Side-chain changes in a nanobody against a copper A binding domain protein

The target was a cytochrome oxidase subunit II copper A binding domain-containing protein from an Acidobacteriota bacterium: MRRSMKKGGEAIAVAVVLMSHHMAAADLPVHEVQVLASKFAFDPPTIQVTTGEPVRLVIRSKDTVHGFSIPKLKIDVRVPKVGDPVMVEFIAPSPGRFEIACSEFCGSGHGQMKAALISVAPATTNR

The starting binder was a nanobody of 112 residues: EVQLVESGGGLVQAGGSLRLSCVASGITNSLDNGAWYRQPPGNERDWVATIFRTLTSYADSVKGRFTVSRDNAKNTLYLQMNSLEPEDTATYYCWDRRSKIWGQGTLVTVSS

Modelled complex:
């Protein structure tokens, strides 16, 4: 049960989650992905999204300050060593591969710290 | 039950403009997570634009020419299409991600 760092009581955290679910009368169709930055990788190393869908990345660091950048989408955020996760919201782009790179110097393997965002076309028969 | 009805399509000369509307009706519907797609004749349905809360995004082929917007009081999603080109000829569909429902489509024909 490893939620983010600041929870108001673990037993009450279950109730808070349920209350948050009650407040959301309908699920918002946001594709949420947890991303962990560490020396020298992003996990998962590939994020697949469907073109045109809203996406939320919840990004945290395991160790040091990192950057999270998707240059083709003009996304560039700092991921601090401690504190709350960094949230990035965007609309999944046209089909293609979009490089993710660390944009804050984080050590000797910094230049190899990469991942990919893969945007795939939606199925036209999806219901 | 949710229904989406597109309107505003028609025949327009290249360089012209059209505004498409998608009216959502039903008990609990809101187009706060809506999108426009288009299907050119003989081709697959392609993404055009999405609006999600305050975020908007567009296919590269329409950036700078098309604008998606929403009027929540009217449960209506709009697509303003400017500087239309013959390649924009397609049936345009409204998509509501919350209900996963497509509209019936509205035909846009752009003549040279």

The site combined the target's strand residues G52 to P54 and E89 to A92 with nearby loops, including D27 to V30. Numbering is sequential along each chain, with no antibody scheme. All structures and binding outcomes here were computed, and none was measured.

At the start, binder N33 in CDR1 hydrogen-bonded to the backbone of target P29, while binder T50 in CDR2 and R97 in CDR3 bonded to that of target G52. Binder F52 lay against target V30 and P54, and binder L55 against target E89, F90 and I91. Each design altered the best binder so far, called the parent, and all changes name binder residues.

The first design combined L55→T and A59→G. L55 had covered target E89 to I91, and A59 had grazed target S94. With these changes, predicted binding appeared unaffected, and the parent stayed. Neither new residue held a steady contact. Binder R97 traded its backbone bond for a salt bridge to target E53, and binder W102 met target P122, which may have offset the lost leucine contacts.

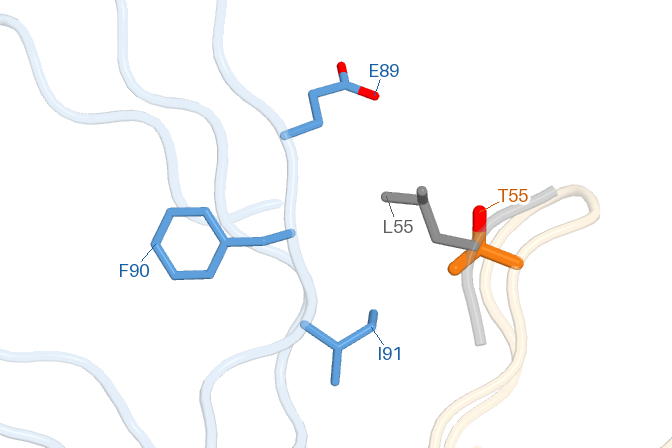
L55→T near target E89, F90 and I91, with the old side chain gray, the new one orange and target residues blue. These views use one predicted model apiece and draw its polar contacts as dashes; the text counts only contacts that most of the models share.

Next came N33→L, F52→M and L55→M, replacing residues that met target P29, V30, P54 and the E89 to I91 stretch. This variant seemed, in the model, to bind less strongly than the parent and was dropped. It had no reliable placement on the target. Leucine cannot make asparagine's side-chain hydrogen bond, though either methionine could also have contributed.

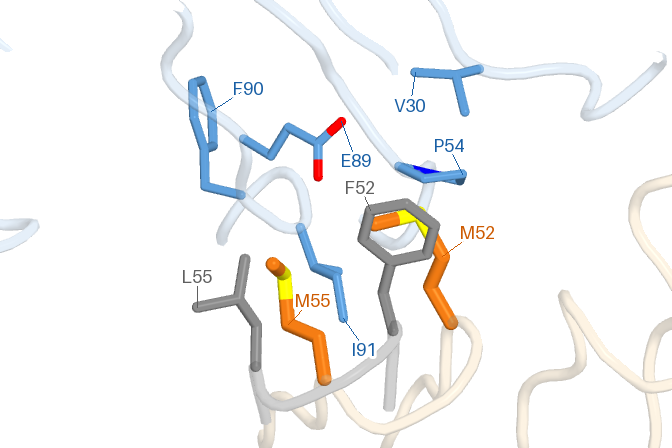
F52→M and L55→M beside target V30, P54 and E89 to I91.

L55→V, R97→K and R98→I altered the leucine on target I91, the arginine bonded to target G52 and the arginine skimming target A26 to P29. The computed verdict was unfavorable. The binder shifted, with K97 forming a salt bridge to target E53, I98 resting on target P29 and W102 reaching target P122 and A123. The shorter V55 lost the strand, and the new contacts apparently did not compensate for those given up.

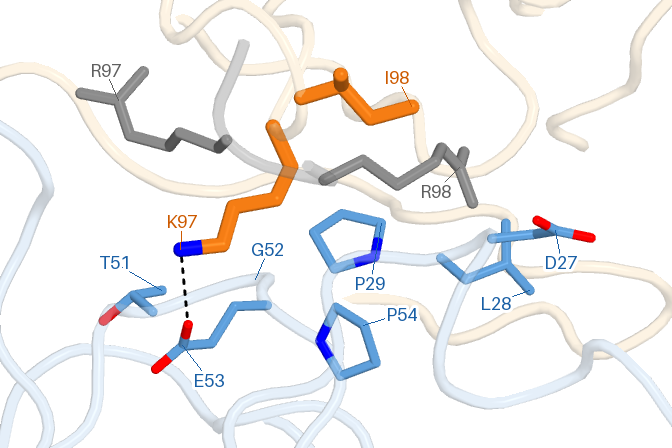
R97→K and R98→I with target D27 to P29 and T51 to P54.

N33→R, S57→Y and R97→K replaced the residues bonded to target P29 and G52, along with a serine against target I91. Their predicted effect was severely detrimental. No dependable complex emerged. Arginine and tyrosine may have been too bulky where small side chains had sat close to the target.

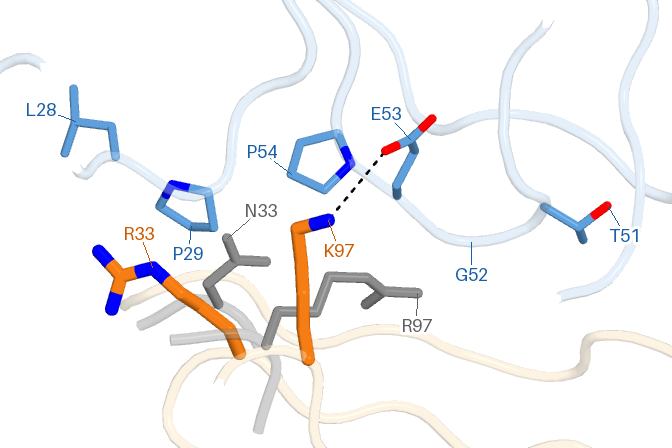
R97→K and N33→R near target L28, P29 and T51 to P54.

Another design joined N33→H, L55→N and A59→V, at positions that had met target P29, the I91 strand and, faintly, S94. For this binder, the prediction was looser binding. Its position was uncertain, but a histidine ring may not reproduce asparagine's bonding geometry, and N55 offered less nonpolar surface than leucine.

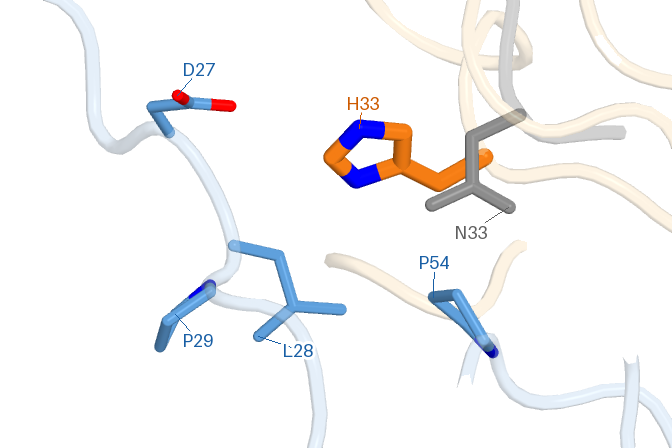
N33→H beside target D27, L28, P29 and P54.

T50→P and S57→N changed two residues touching target I91, of which T50 also bonded to target G52. If they were introduced, binding was expected to weaken greatly. The binder could not be placed with confidence. Proline has no hydroxyl and constrains the backbone, so it plausibly disturbed both the bond and the binder's own strand.

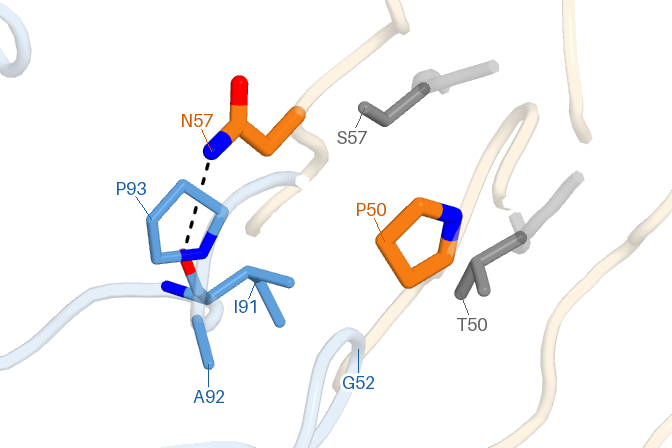
T50→P and S57→N with target G52 and I91 to P93.

T50→H and R53→V replaced the same threonine and an arginine lying against target L28. In their presence, modelled binding appeared sharply diminished, and the starting design remained the parent. There was no trustworthy structure to inspect, though histidine may have fitted poorly in the space between target G52 and I91.

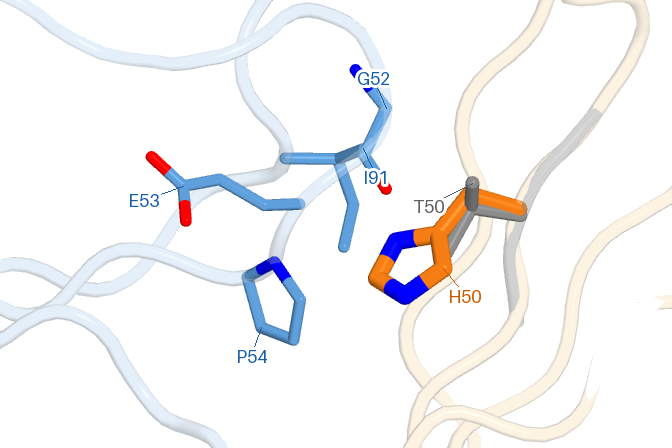
T50→H, laid onto the parent's pose, near target G52 to P54 and I91.

D32→T, S57→G and K100→Y followed. D32 had brushed target L28, S57 had rested on target I91, and K100 had no lasting partner. This variant seemed to bind more strongly in the prediction and became the parent. T32 held no contact, G57 only grazed target I91, and Y100 skimmed target L28 and N126. Binder R97 left target G52 and E53 for L28. These contacts did not explain the gain, although glycine may have let CDR2 settle more comfortably.

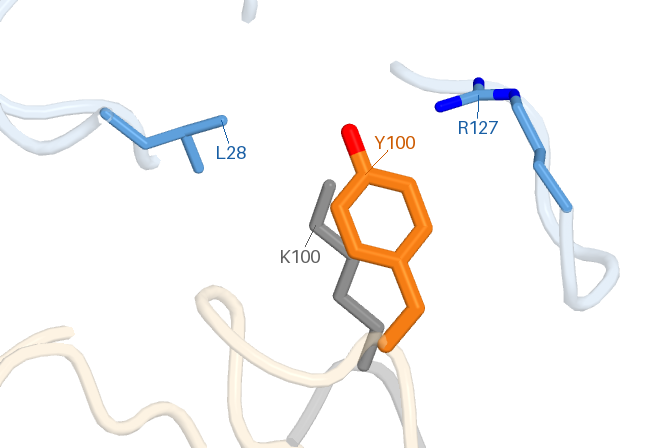
K100→Y with target L28 and R127.

On that parent came T50→V, R53→V and L55→I. T50 still bonded to target G52, R53 now sat near the like-charged target R56, and L55 covered target E89 to I91. The computed assessment was strongly unfavorable, with no credible binding arrangement. Valine nearly matches threonine in shape but lacks its hydroxyl, which suggested that the hydrogen bond mattered, though the other changes could have shared the blame.

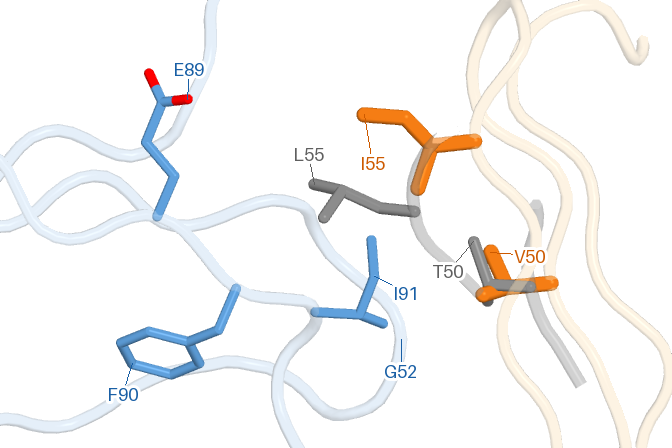
L55→I and T50→V beside target G52 and E89 to I91.

F52→Y and S99→R changed the ring on target V30 and P54 and a serine with no regular contact. The predicted effect was favorable, and both were carried forward. Y52 stayed on target P54, while R99 found no steady partner. Tyrosine preserved a flat aromatic face against proline and added a polar tip, which may have suited this patch, but no new contact accounted for the improvement.

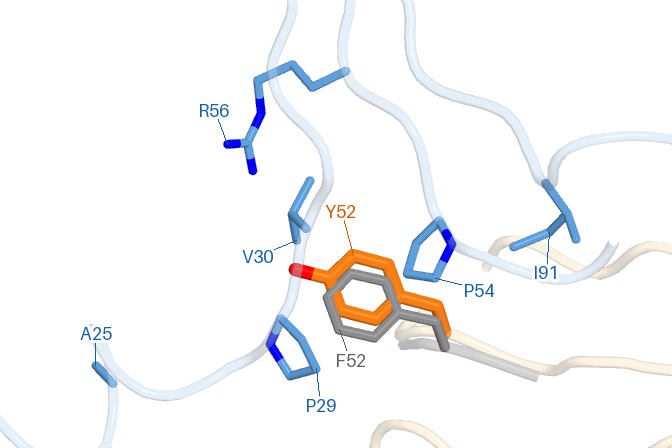
F52→Y among target P29, V30, P54 and R56.

T50→F, R53→S and G57→S replaced the threonine bonded to target G52, the arginine near target R56 and the glycine beside target I91. Here the prediction was much looser binding, and no reliable complex formed. Phenylalanine probably crowded the target backbone while giving up the bond, outweighing any relief of charge repulsion at binder position 53.

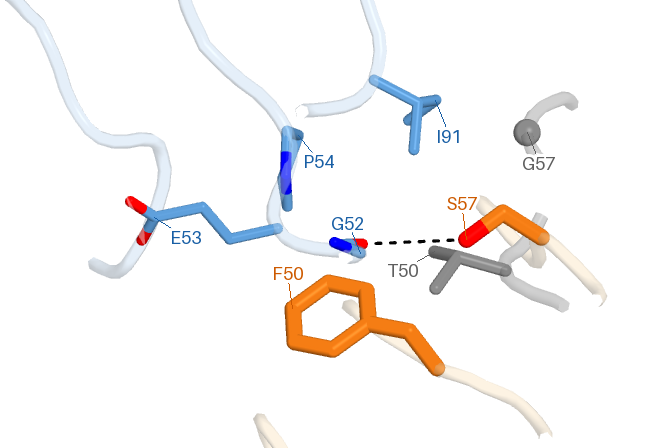
T50→F and G57→S near target G52 to P54 and I91.

T32→D and Y100→K restored two starting residues at positions then out of steady contact, while R98→G removed a side chain resting on target L28. With these introduced, binding was expected to improve, and the design became the parent. D32 and G98 held no contacts, K100 brushed target D27, and binder N33 gained contact with target P54. Glycine may have let CDR3 relax, but its contribution could not be separated from the reversions.

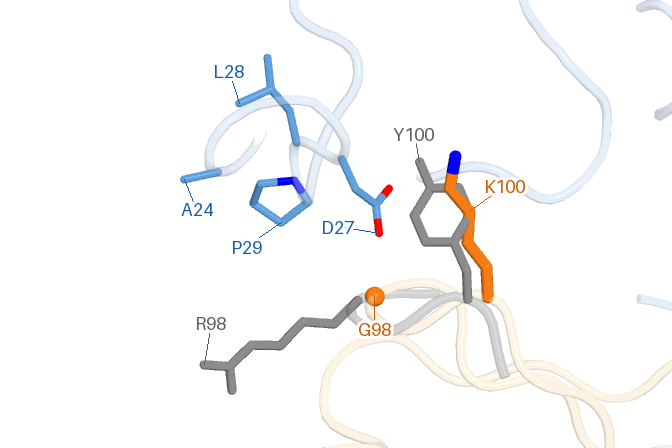
Y100→K and R98→G with target A24 and D27 to P29.

T50→L, L55→Y and T56→F all lay around target I91, where T56 made only glancing contact and T50 also bonded to target G52. In their presence, predicted binding appeared greatly diminished. The binder adopted a different pose, with L50 against target T51 and G52, Y55 on target I91 and F56 just reaching target S94. Added nonpolar bulk apparently could not replace the backbone bond and leucine's wider coverage of the strand.

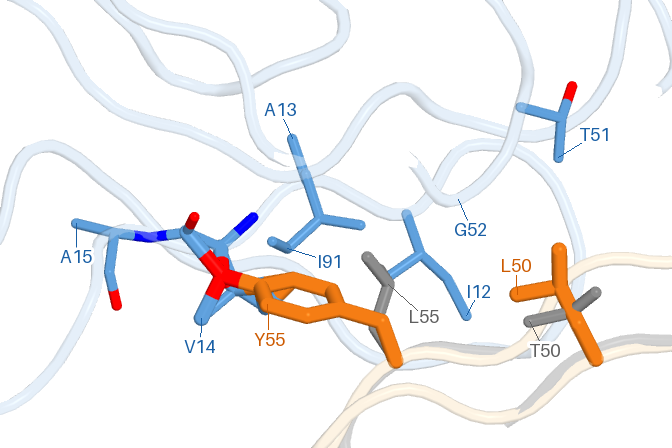
L55→Y and T50→L, with the parent laid onto the new pose, near target I12 to A15, T51, G52 and I91.

T50→Q, Y52→W and G57→W came next. In the parent, T50 bonded to target G52, Y52 lay across target P29, V30 and P54, and G57 grazed target I91. The variant seemed to bind far less strongly in the model, which could not settle on a placement. All three residues grew, so crowding was a likely cause, despite glutamine's ability to hydrogen-bond.

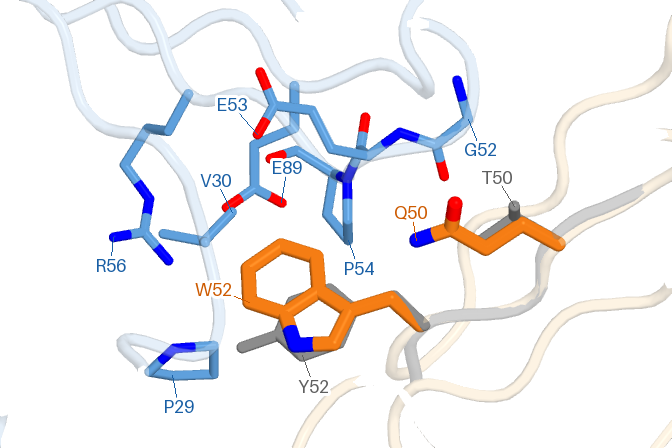
Y52→W and T50→Q, laid onto the parent's pose, near target P29, V30 and G52 to P54.

L55→D, T56→I and R99→Y changed the leucine on target E89 to I91, its lightly touching neighbor and an unengaged arginine. The predicted result was unfavorable. D55 still touched target E89 and I91, I56 remained marginal, and Y99 found no partner. Placing aspartate's negative charge beside target E89 probably introduced a repulsion that the earlier, tolerated threonine had avoided.

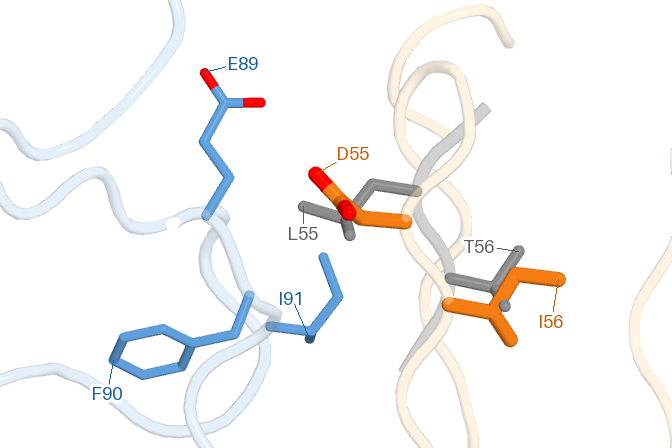
L55→D and T56→I beside target E89, F90 and I91.

Y52→M, T56→S and G98→W replaced the ring on target P29, V30 and P54, the threonine skimming target I91 and a glycine without contacts. The computed effect was strongly detrimental. The binder shifted, putting M52 on target L28, V30 and P54, W98 on target L28 and P29, and D32 on target L28. Losing the ring or adding bulk in CDR3 may have displaced it from a better fit.

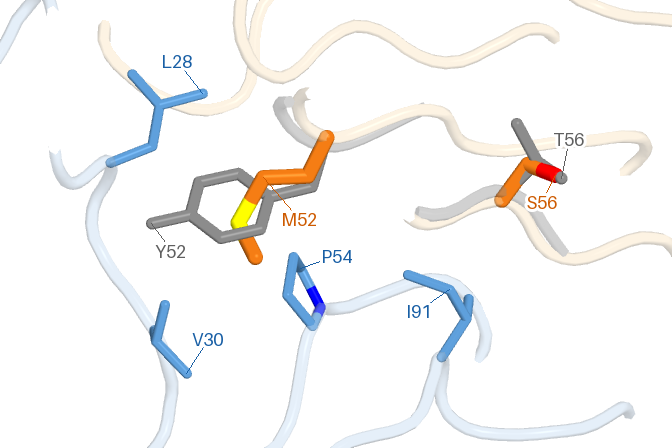
Y52→M and T56→S, with the parent laid onto the new pose, near target L28, V30, P54 and I91.

N33→D, Y52→L and T56→R altered both residues spanning target P29 and P54, plus the threonine near target I91. For this combination, the model indicated looser binding. D33 lost the bond to target P29, although binder R97 picked one up. L52 touched target L28 and P54, and R56 of the binder scarcely reached target I91. Aspartate cannot donate a side-chain hydrogen bond to a backbone carbonyl as asparagine can, which, with the missing ring, could explain the decline.

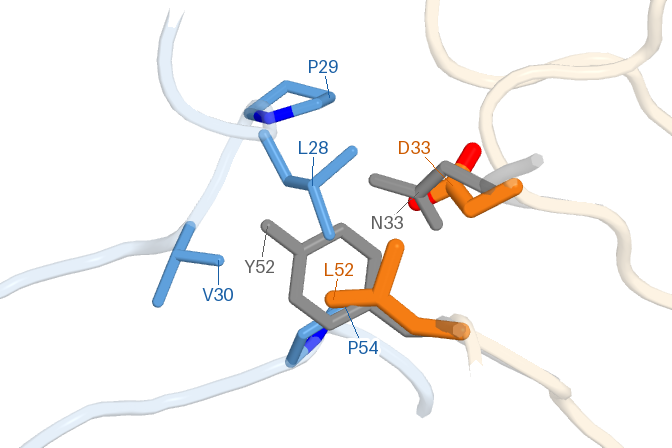
Y52→L and N33→D, with the parent laid onto the new pose, near target L28 to V30 and P54.

T28→N and N29→A changed CDR1 residues that had no persistent target contact. If they were introduced, binding was predicted to stay about the same, so the parent was kept. Neither replacement engaged the target, consistent with these positions lying outside the interface.

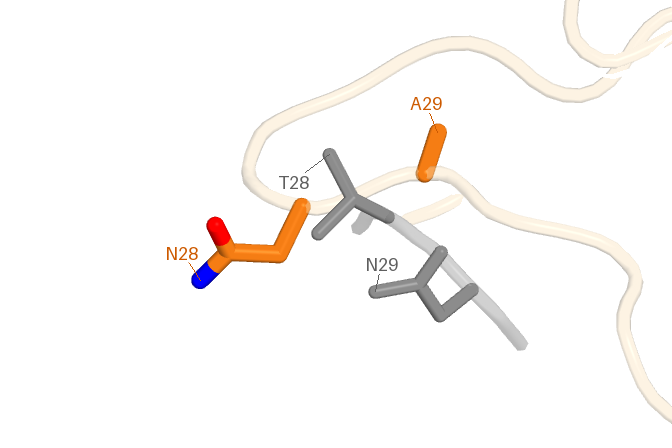
T28→N and N29→A, with no target residue close enough to draw.

S30→N and G34→S also replaced CDR1 residues without steady partners on the target. With both present, modelled binding appeared unaffected, and they were not retained. The new side chains stayed out of contact. Binder N33 lost its contact with target P54, apparently at little cost.

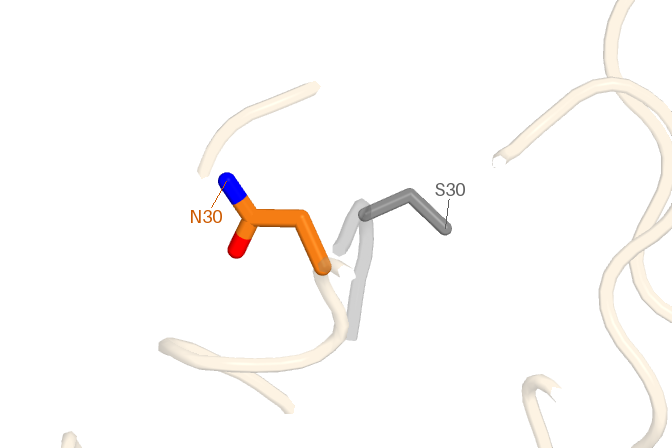
S30→N, with the parent laid onto the new pose and no target residue near enough to show.

The best design overall was the one produced by T32→D, R98→G and Y100→K. It differed from the start by F52→Y, S57→G, R98→G and S99→R, and was predicted to bind far better, with a confidently modelled interface.

Its sequence was: EVQLVESGGGLVQAGGSLRLSCVASGITNSLDNGAWYRQPPGNERDWVATIYRTLTGYADSVKGRFTVSRDNAKNTLYLQMNSLEPEDTATYYCWDRGRKIWGQGTLVTVSS

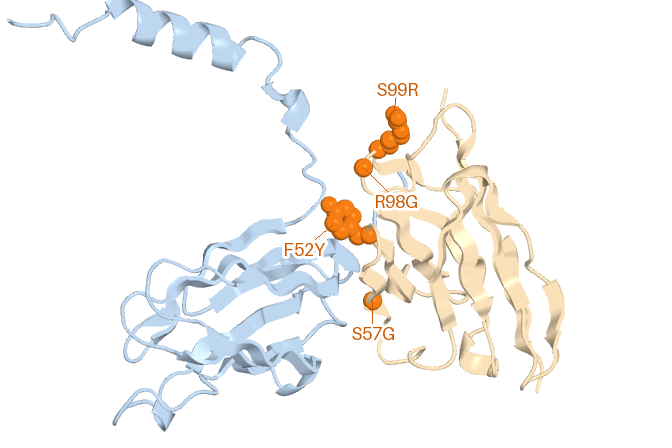
The whole final complex, with the target pale blue, the binder pale orange and side chains that differ from the start as orange spheres.

The predictions favored a binder that met the target's exposed backbone with small polar side chains, namely T50 at target G52 and N33 at target P29. Every design replacing T50 fared far worse, and every one replacing N33 lost ground, although other changes always accompanied them. Around these bonds, the favored residues were Y52 across target P29, V30 and P54, and L55 along target E89 to I91, where threonine was tolerated once. Binder R97 lay against target E53. The framework contributed too, though it went untested at these positions: W47 covered target T51, G52, I91 and P93, and D60 made a backbone hydrogen bond with target S94.

Glycines at binder positions 57 and 98 arrived in improved designs, without being tested alone. The predictions argued against bulk at binder positions 50, 57 and 98, an acid at 55 beside target E89, and methionine, leucine or tryptophan at 52. Changes at binder positions 28 to 30 and 34 made little predicted difference, and extra contact with target L28 was no dependable guide to a better design.